# Side-chain swaps in a nanobody against a Paenibacillus DUF4878 protein

The target is a DUF4878 domain-containing protein from an unclassified Paenibacillus.

Target sequence: MLDGFRTIKQQKLSDDPELNSVVVSYLDDFNDIYKWSEYASDDFIAKVYMWCSGDTSESKTIDEMKALYAEISKETANITDYEINEMNKINADEYEVVVYRSWDNGSDDTAVYSMIKMDGVWKVDDRY

Starting nanobody, numbered sequentially: EVQLVESGGGLVQAGGSLRLSCVASGILTDGTLMAWYRQPPGNERDWVATIVGSFIKYADSVKGRFTVSRDNAKNTLYLQMNSLEPEDTATYYCWDYHRNIWGQGTLVTVSS

Backbone model:
């Protein structure tokens, strides 16, 4: 096992086990877009791609966006650990999740993820 | 909290040059994905350039004229702007992708 501090850490999970599983899986797979994209909406994948590349042409397929982001991310720092600090229900189909993240370049930060339920399935849809 | 502060903007005639700086209060490393954006008056923010490690990409409108660089010892990102055109007039922002943090911006005005 090595998911950082999760086995001992105080994780602030929701009462929805399916939501919890998606959030944990996304964070565990954060360093590989071919994995974390399984837990994200297509809109979020497109946002991440556009944020990094500036490409707003809408000429790329989702698979092309993943491939180009994967090349960019070879150069980025990687998450080494995380701590879920809050899971805040907005409504039945929407949560905000506050996550403390540690990176292999020695930095840390806090991100807020928007989770939405789409056709019965929770997805990461935005990051603030 | 990490903060980003841009500087170096000003008024310059077309064909001129400016060098913008973005100083981070936190650690910058090669693995820190940083970007420059600009917002022309009355318009949306437009992407200008991205840098992370050896990966550098520019918007077509600035390629060959603008150069991004980084000095990690000074926690500073730079944008060298050459052959400036009136259409480059904008408030320029630096951005930390992972932290989703923007600077306050620095205004560049290019007169003809």
């Amino acid at each position: 096992m090595l998911d950082g501090f999760r086995t001992i850490k105080q994780q602030k999970l929701s009462d929805d086990p399916e939501l919890n599983s998606v959030v944990v899986s996304y964070l565990d797979d954060f360093n590989d877009i071919y994995k974390w994209s399984e837990y994200a909406s297509d809109d979020f994948i497109a946002k991440v791609y556009m944020w990094c590349s500036g490409d707003t042409s809408e000429s790329k397929t989702i698979d092309e966006m993943k491939a180009l982001y994967a090349e960019i991310s070879k150069e980025t720092a990687n998450i080494t650990d995380y701590e879920i600090n809050e899971m805040n229900k907005i409504n039945a189909d929407e949560y905000e999740v506050v996550v403390y993240r540690s990176w292999d370049n020695g930095s840390d930060d806090t991100a807020v993820y928007s989770m939405i339920k789409m056709d019965g399935v929770w997805k990461v849809d935005d990051r603030y | 909290e990490v903060q980003l502060v841009e500087s170096g903007g000003g008024l310059v005639q077309a064909g001129g040059s400016l060098r913008l700086s973005c100083v981070a209060s936190g650690i910058l490393t090669d693995g820190t994905l940083m970007a420059w954006y600009r917002q022309p008056p009355g318009n949306e923010r437009d992407w200008v350039a991205t840098i992370v490690g050896s990966f550098i990409k520019y918007a077509d409108s600035v390629k060959g004229r603008f150069t991004v660089s980084r000095d990690n010892a000074k926690n500073t990102l730079y944008l060298q702007m050459n052959s400036l055109e009136p259409e480059d007039t904008a408030t320029y922002y630096c951005w930390d992708y992972h932290r989703n943090i923007w600077g306050q911006g620095t205004l560049v005005t290019v007169s003809s």

All structures and binding effects described here are computed, not measured.

## H to Q at position 98

In the nanobody's CDR3, H98 rests against target W103, and its backbone hydrogen-bonds to R101 and R127. The swap is predicted to leave binding about the same and is not kept. Glutamine retains the W103 and R101 contacts and trades the R127 bond for one to S107, apparently an even exchange.

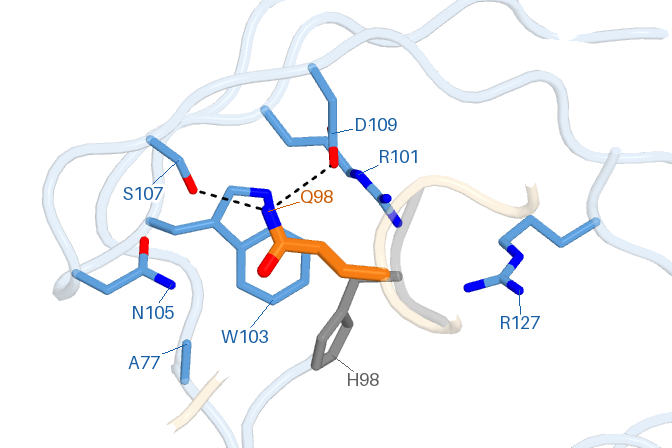
H to Q at position 98 near target R101, W103 and S107, with the old side chain gray, the new one orange and target residues blue. Here and below, any dashes link polar atoms that lie close in one sampled model; the text goes by what most predictions agree on, which may be fewer bonds.

## S to G at position 54

S54 in CDR2 hydrogen-bonds to target E75 through both backbone and side chain. Predicted binding hardly changes, and serine stays. Glycine keeps the backbone bond, suggesting that the hydroxyl adds little.

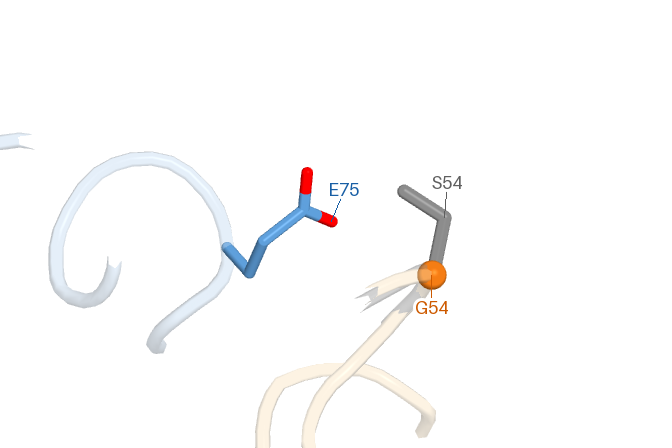
S to G at position 54, beside target E75.

## L to Y at position 33 and F to L at position 55

L33 in CDR1 touches target C52 and T76, while F55 in CDR2 meets I72. Together the swaps are predicted to weaken binding greatly and are dropped. No reliable binding pose emerges, and this variant cannot separate their effects.

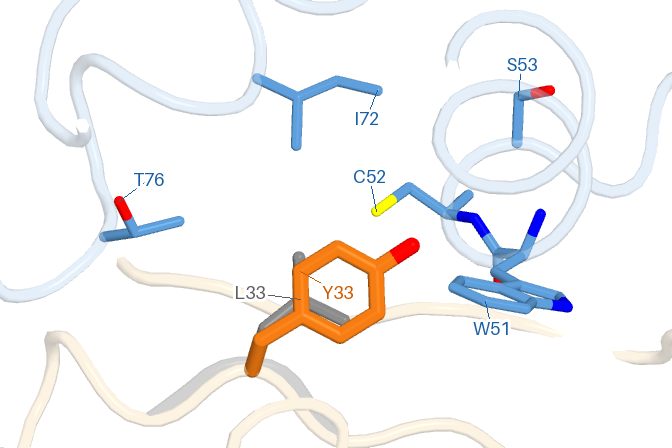
L to Y at position 33, overlaid on the earlier design's pose near target C52, I72 and T76.

## T to E at position 50 and Y to G at position 97

T50 in CDR2 hydrogen-bonds to the backbone of target C52. Y97 in CDR3 lies against target W51, C52 and R127, with a backbone bond to R127. The pair is discarded because it is predicted to weaken binding severely. The model finds no convincing placement; a charge beside nonpolar surface, the missing ring or both could be responsible.

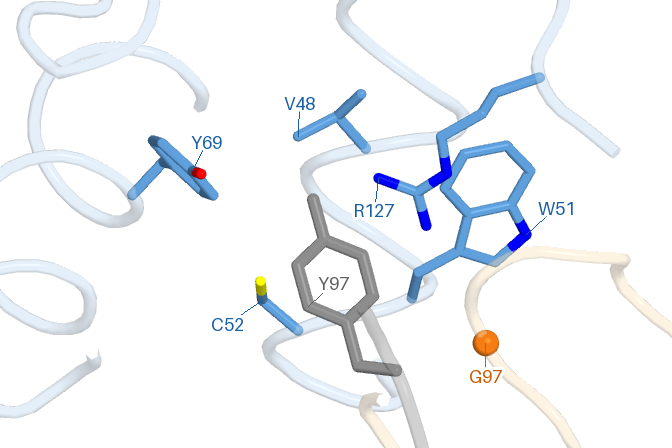
Y to G at position 97, near target W51, C52 and R127.

## F to Y at position 55

This variant adds a hydroxyl to the CDR2 ring that contacts target I72. Binding is predicted to hold steady, so phenylalanine remains. Tyrosine makes the same contact, and its hydroxyl finds no evident partner.

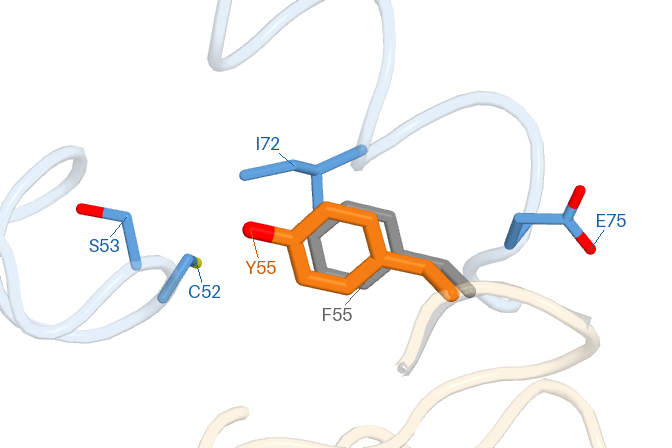
F to Y at position 55, beside target I72.

## Y to D at position 97

Here the Y97 ring, which covers target W51, C52 and R127, is replaced alone. The swap is predicted to weaken binding and is set aside. Aspartate keeps the backbone bond and forms a salt bridge with R127, while nanobody T32 gains a hydrogen bond to target N105. These gains probably cannot repay the lost aromatic packing.

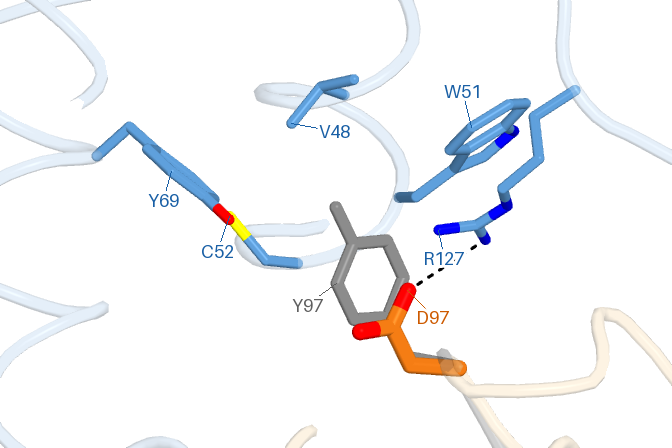
Y to D at position 97, near target W51, C52 and R127.

## G to N at position 53

G53 in CDR2 only grazes target E75. Asparagine is predicted to weaken binding, and glycine stays. The new side chain touches and hydrogen-bonds to E75, but nanobody S54 loses its backbone bond to that residue. The loop may need glycine's flexibility to present its backbone.

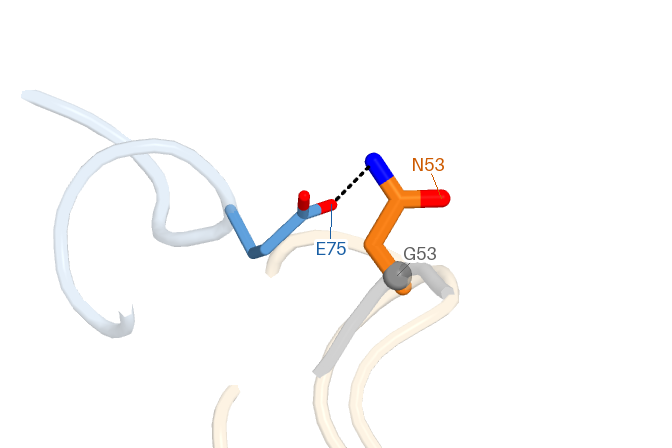
G to N at position 53, beside target E75.

## F to L at position 55

The CDR2 residue facing target I72 now changes without a second swap. This variant is predicted to weaken binding, though less than the earlier pair, and is dropped. Leucine still reaches I72. Since tyrosine is tolerated, a broad aromatic face probably fits better than a branched chain.

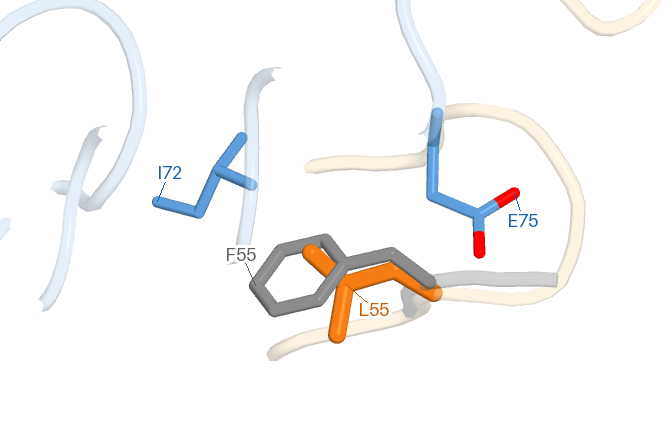
F to L at position 55, near target I72 and E75.

## L to V at position 33

Nanobody L33 spans target C52 and T76. Shortening it is predicted to weaken binding, so leucine is retained. Valine touches only T76 and appears too short to bridge the two, even though nanobody T50 now packs against C52.

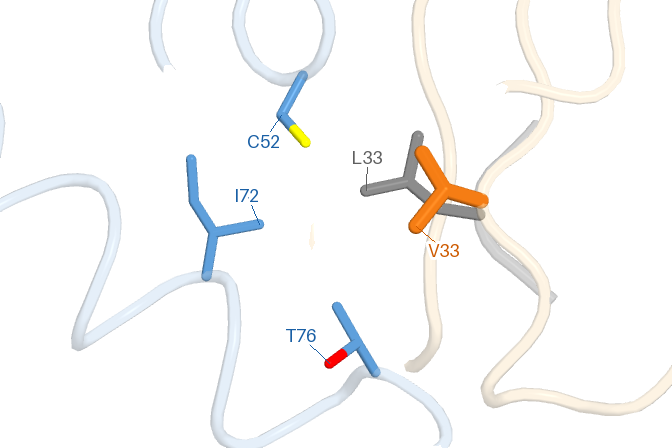
L to V at position 33, near target C52 and T76.

## L to S at position 28

L28 in CDR1 has no consistent contact with the target. Serine is predicted to strengthen binding, and this variant becomes the working design.

S28 touches target N105 and hydrogen-bonds through its backbone to S107. Nanobody T29 releases N105, while D30 gains a backbone bond to it. Farther away, nanobody F55 reaches target L68, and H98 reaches T76. Replacing an idle hydrophobic side chain with a small polar one may let CDR1 settle more favorably.

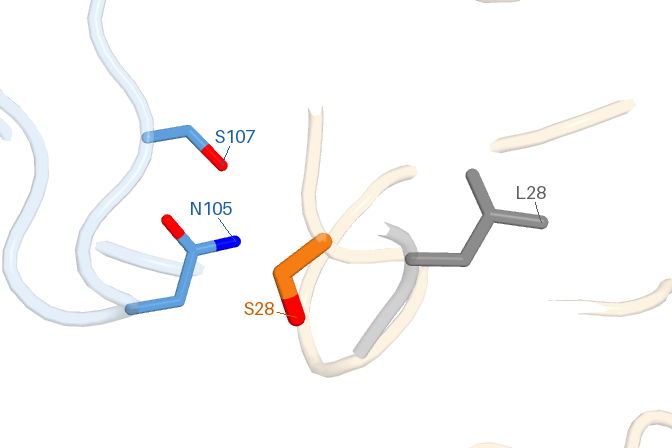
L to S at position 28, near target N105 and S107.

## H to F at position 98

In the working design, H98 touches target T76 and W103 and has a backbone bond to R101. No clear change in binding is predicted, and histidine stays. Phenylalanine preserves these contacts and adds a backbone bond to R127. Nanobody L33 gains target I72, while Y97 loses C52. As with glutamine, the persistent backbone bonding may explain the tolerance.

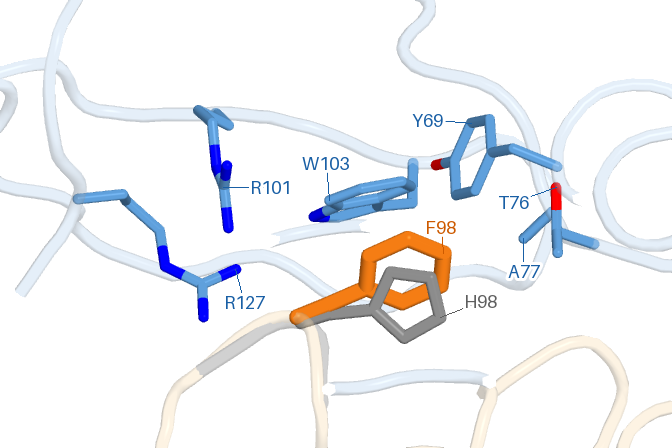
H to F at position 98, near target T76, R101, W103 and R127.

## T to L at position 50

Nanobody T50 supplies a hydrogen bond to the backbone of target C52. The swap is predicted to strengthen binding and joins serine 28 in the working design.

Leucine gives up that bond and nestles against target C52 and I72. Nanobody L33 shifts from C52 to I72, framework W47 picks up C52, and T32 bonds to N105. The S28 contact with target N105 and the H98 contact with T76 lapse. Filling this nonpolar patch is probably worth more than one hydrogen bond.

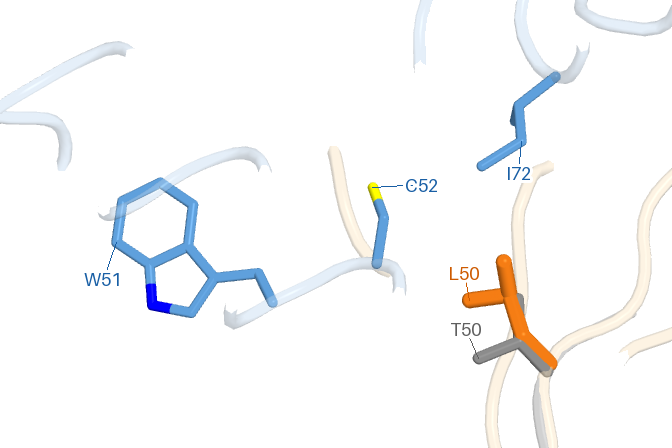
T to L at position 50, near target C52 and I72.

## W to E at position 95

W95 in CDR3 lies against target W51. Glutamate is predicted to weaken binding sharply and is not adopted. It touches and hydrogen-bonds to W51, but nanobody F55 loses target L68 and Y97 loses C52. A charged group is likely a poor substitute for a large aromatic surface here.

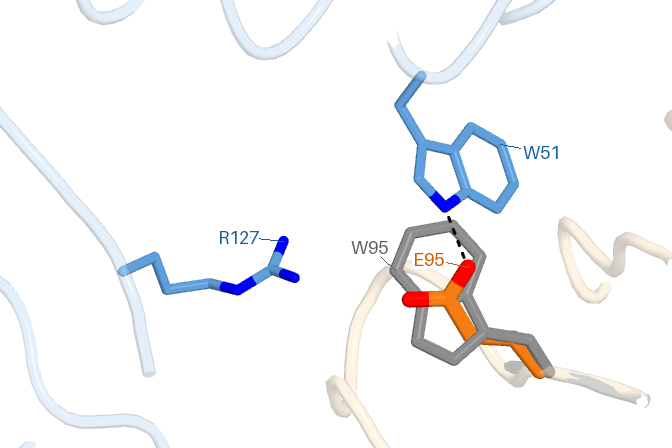
W to E at position 95, near target W51 and R127.

## W to Y at position 95

This variant replaces the same partner of target W51 with a smaller ring. It is predicted to weaken binding, less drastically than glutamate, and tryptophan stays. Tyrosine only brushes W51 and R127. Neighboring contacts rearrange, with nanobody L50 trading target I72 for S53. The site seems to need tryptophan's full size.

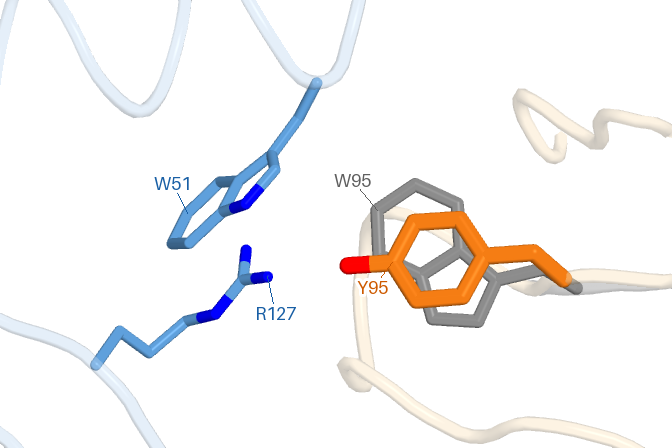
W to Y at position 95, near target W51 and R127.

## G to S at position 31

G31 in CDR1 forms a main-chain hydrogen bond with the backbone of target A77. Adding a side chain is predicted to weaken binding greatly, so glycine is kept.

Serine preserves that bond and adds one to target N105, and nanobody R99 gains one to S107. However, nanobody D30 and T32 lose their bonds to N105, and S54 loses its backbone bond to E75. Even a small side chain may distort this closely fitted loop.

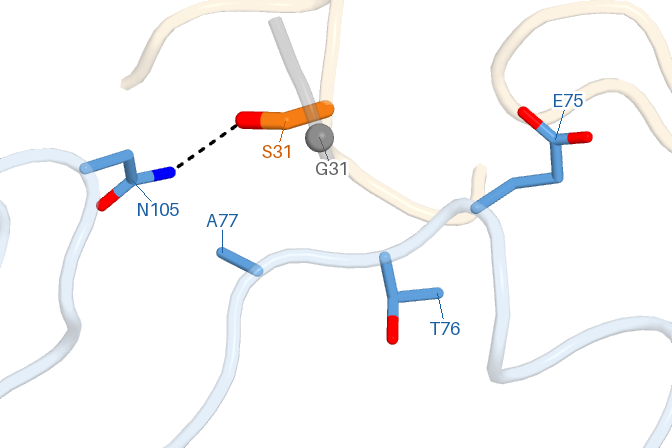
G to S at position 31, near target A77 and N105.

## V to L at position 52

V52 in CDR2 sits against target E75 and T76. The swap is predicted to weaken binding severely and is discarded. No dependable pose remains to explain the loss, although a longer side chain could crowd the target helix.

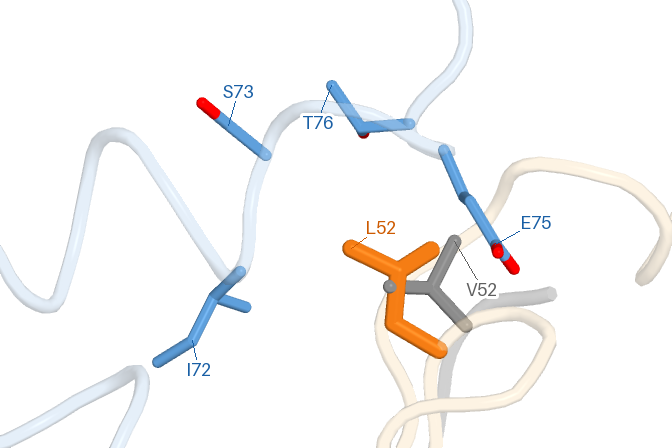
V to L at position 52, near target I72, E75 and T76.

## R to D at position 99

R99 in CDR3 touches target D109 and forms a salt bridge with it. Reversing the charge is predicted to weaken binding substantially, and arginine stays. Aspartate places a negative charge beside D109, so repulsion is the likely cause. Other contacts also shift, with nanobody W47, L50 and F55 losing target C52, I72 and L68, respectively.

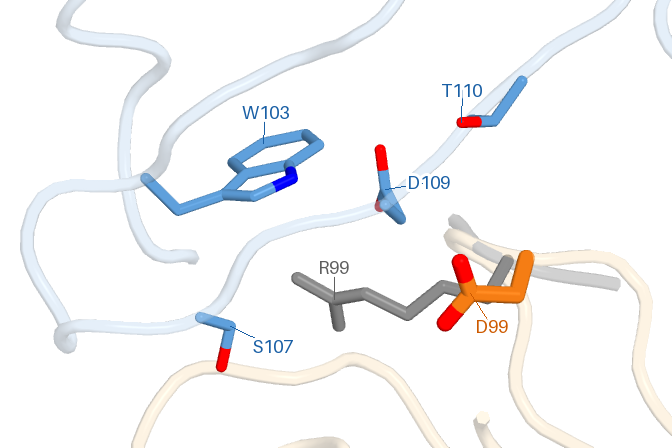
R to D at position 99, beside target D109.

## S to D at position 28 and Y to F at position 97

Nanobody S28 has a backbone bond to target S107. Y97 now packs against target W51, C52 and Y69, with its backbone bonded to R127. The pair is predicted to strengthen binding, and both swaps enter the working design.

D28 loses the S107 bond and only skims target N105, while F97 keeps all of tyrosine's contacts. Nanobody L33 gains target T76, W47 bonds to the backbone of W51, and D30 loses its backbone bond to N105. Removing a hydroxyl may suit the nonpolar site around position 97, but neither swap can be credited alone.

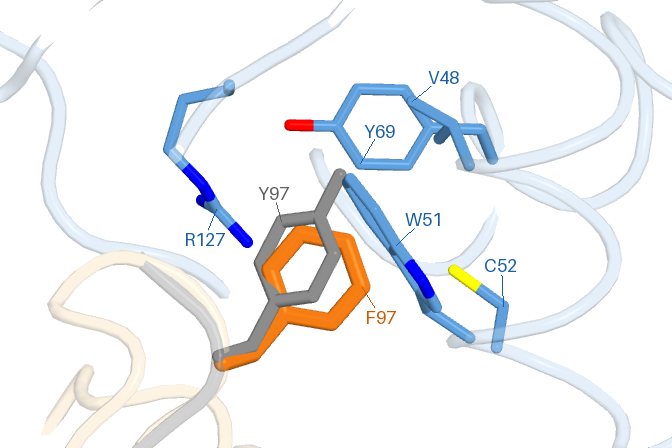
Y to F at position 97, near target W51, C52, Y69 and R127.

## The final design

The best design overall carries L to D at position 28, T to L at position 50 and Y to F at position 97. It has a confidently modelled interface and is predicted to bind far more strongly than the starting nanobody.

Final sequence: EVQLVESGGGLVQAGGSLRLSCVASGIDTDGTLMAWYRQPPGNERDWVALIVGSFIKYADSVKGRFTVSRDNAKNTLYLQMNSLEPEDTATYYCWDFHRNIWGQGTLVTVSS

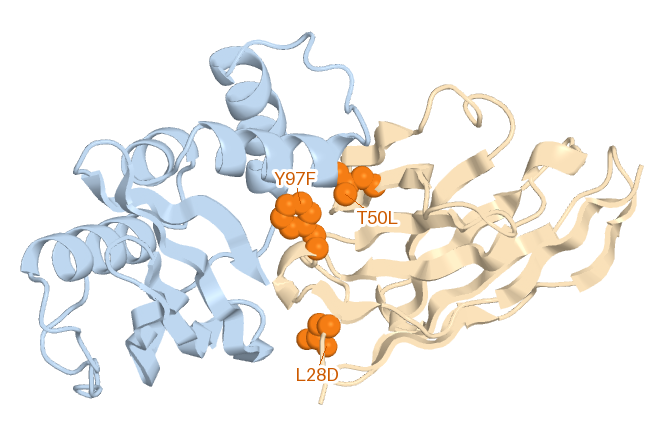
The final complex, with the target pale blue, the nanobody pale orange and side chains that differ from the start as orange spheres.

## What the target wants from a binder

The predictions favor close nonpolar packing over target W51, C52, Y69 and I72. On the nanobody, that means tryptophan at 95, aromatic rings at 55 and 97, and leucines at 33 and 50. Valine at 52 fits beside target E75 and T76.

Around this core, they favor arginine at nanobody position 99 opposite target D109, glycines at 31 and 53, and a small polar residue at 28. Positions 54 and 98 tolerate the swaps tried, which preserve backbone bonds to target E75 and R101.

The predictions argue against shrinking the core side chains, enlarging positions 31, 52 or 53, and placing acidic residues at 95, 97 or 99. On this target, a new hydrogen bond or salt bridge is not expected to make up for lost packing or a disturbed loop.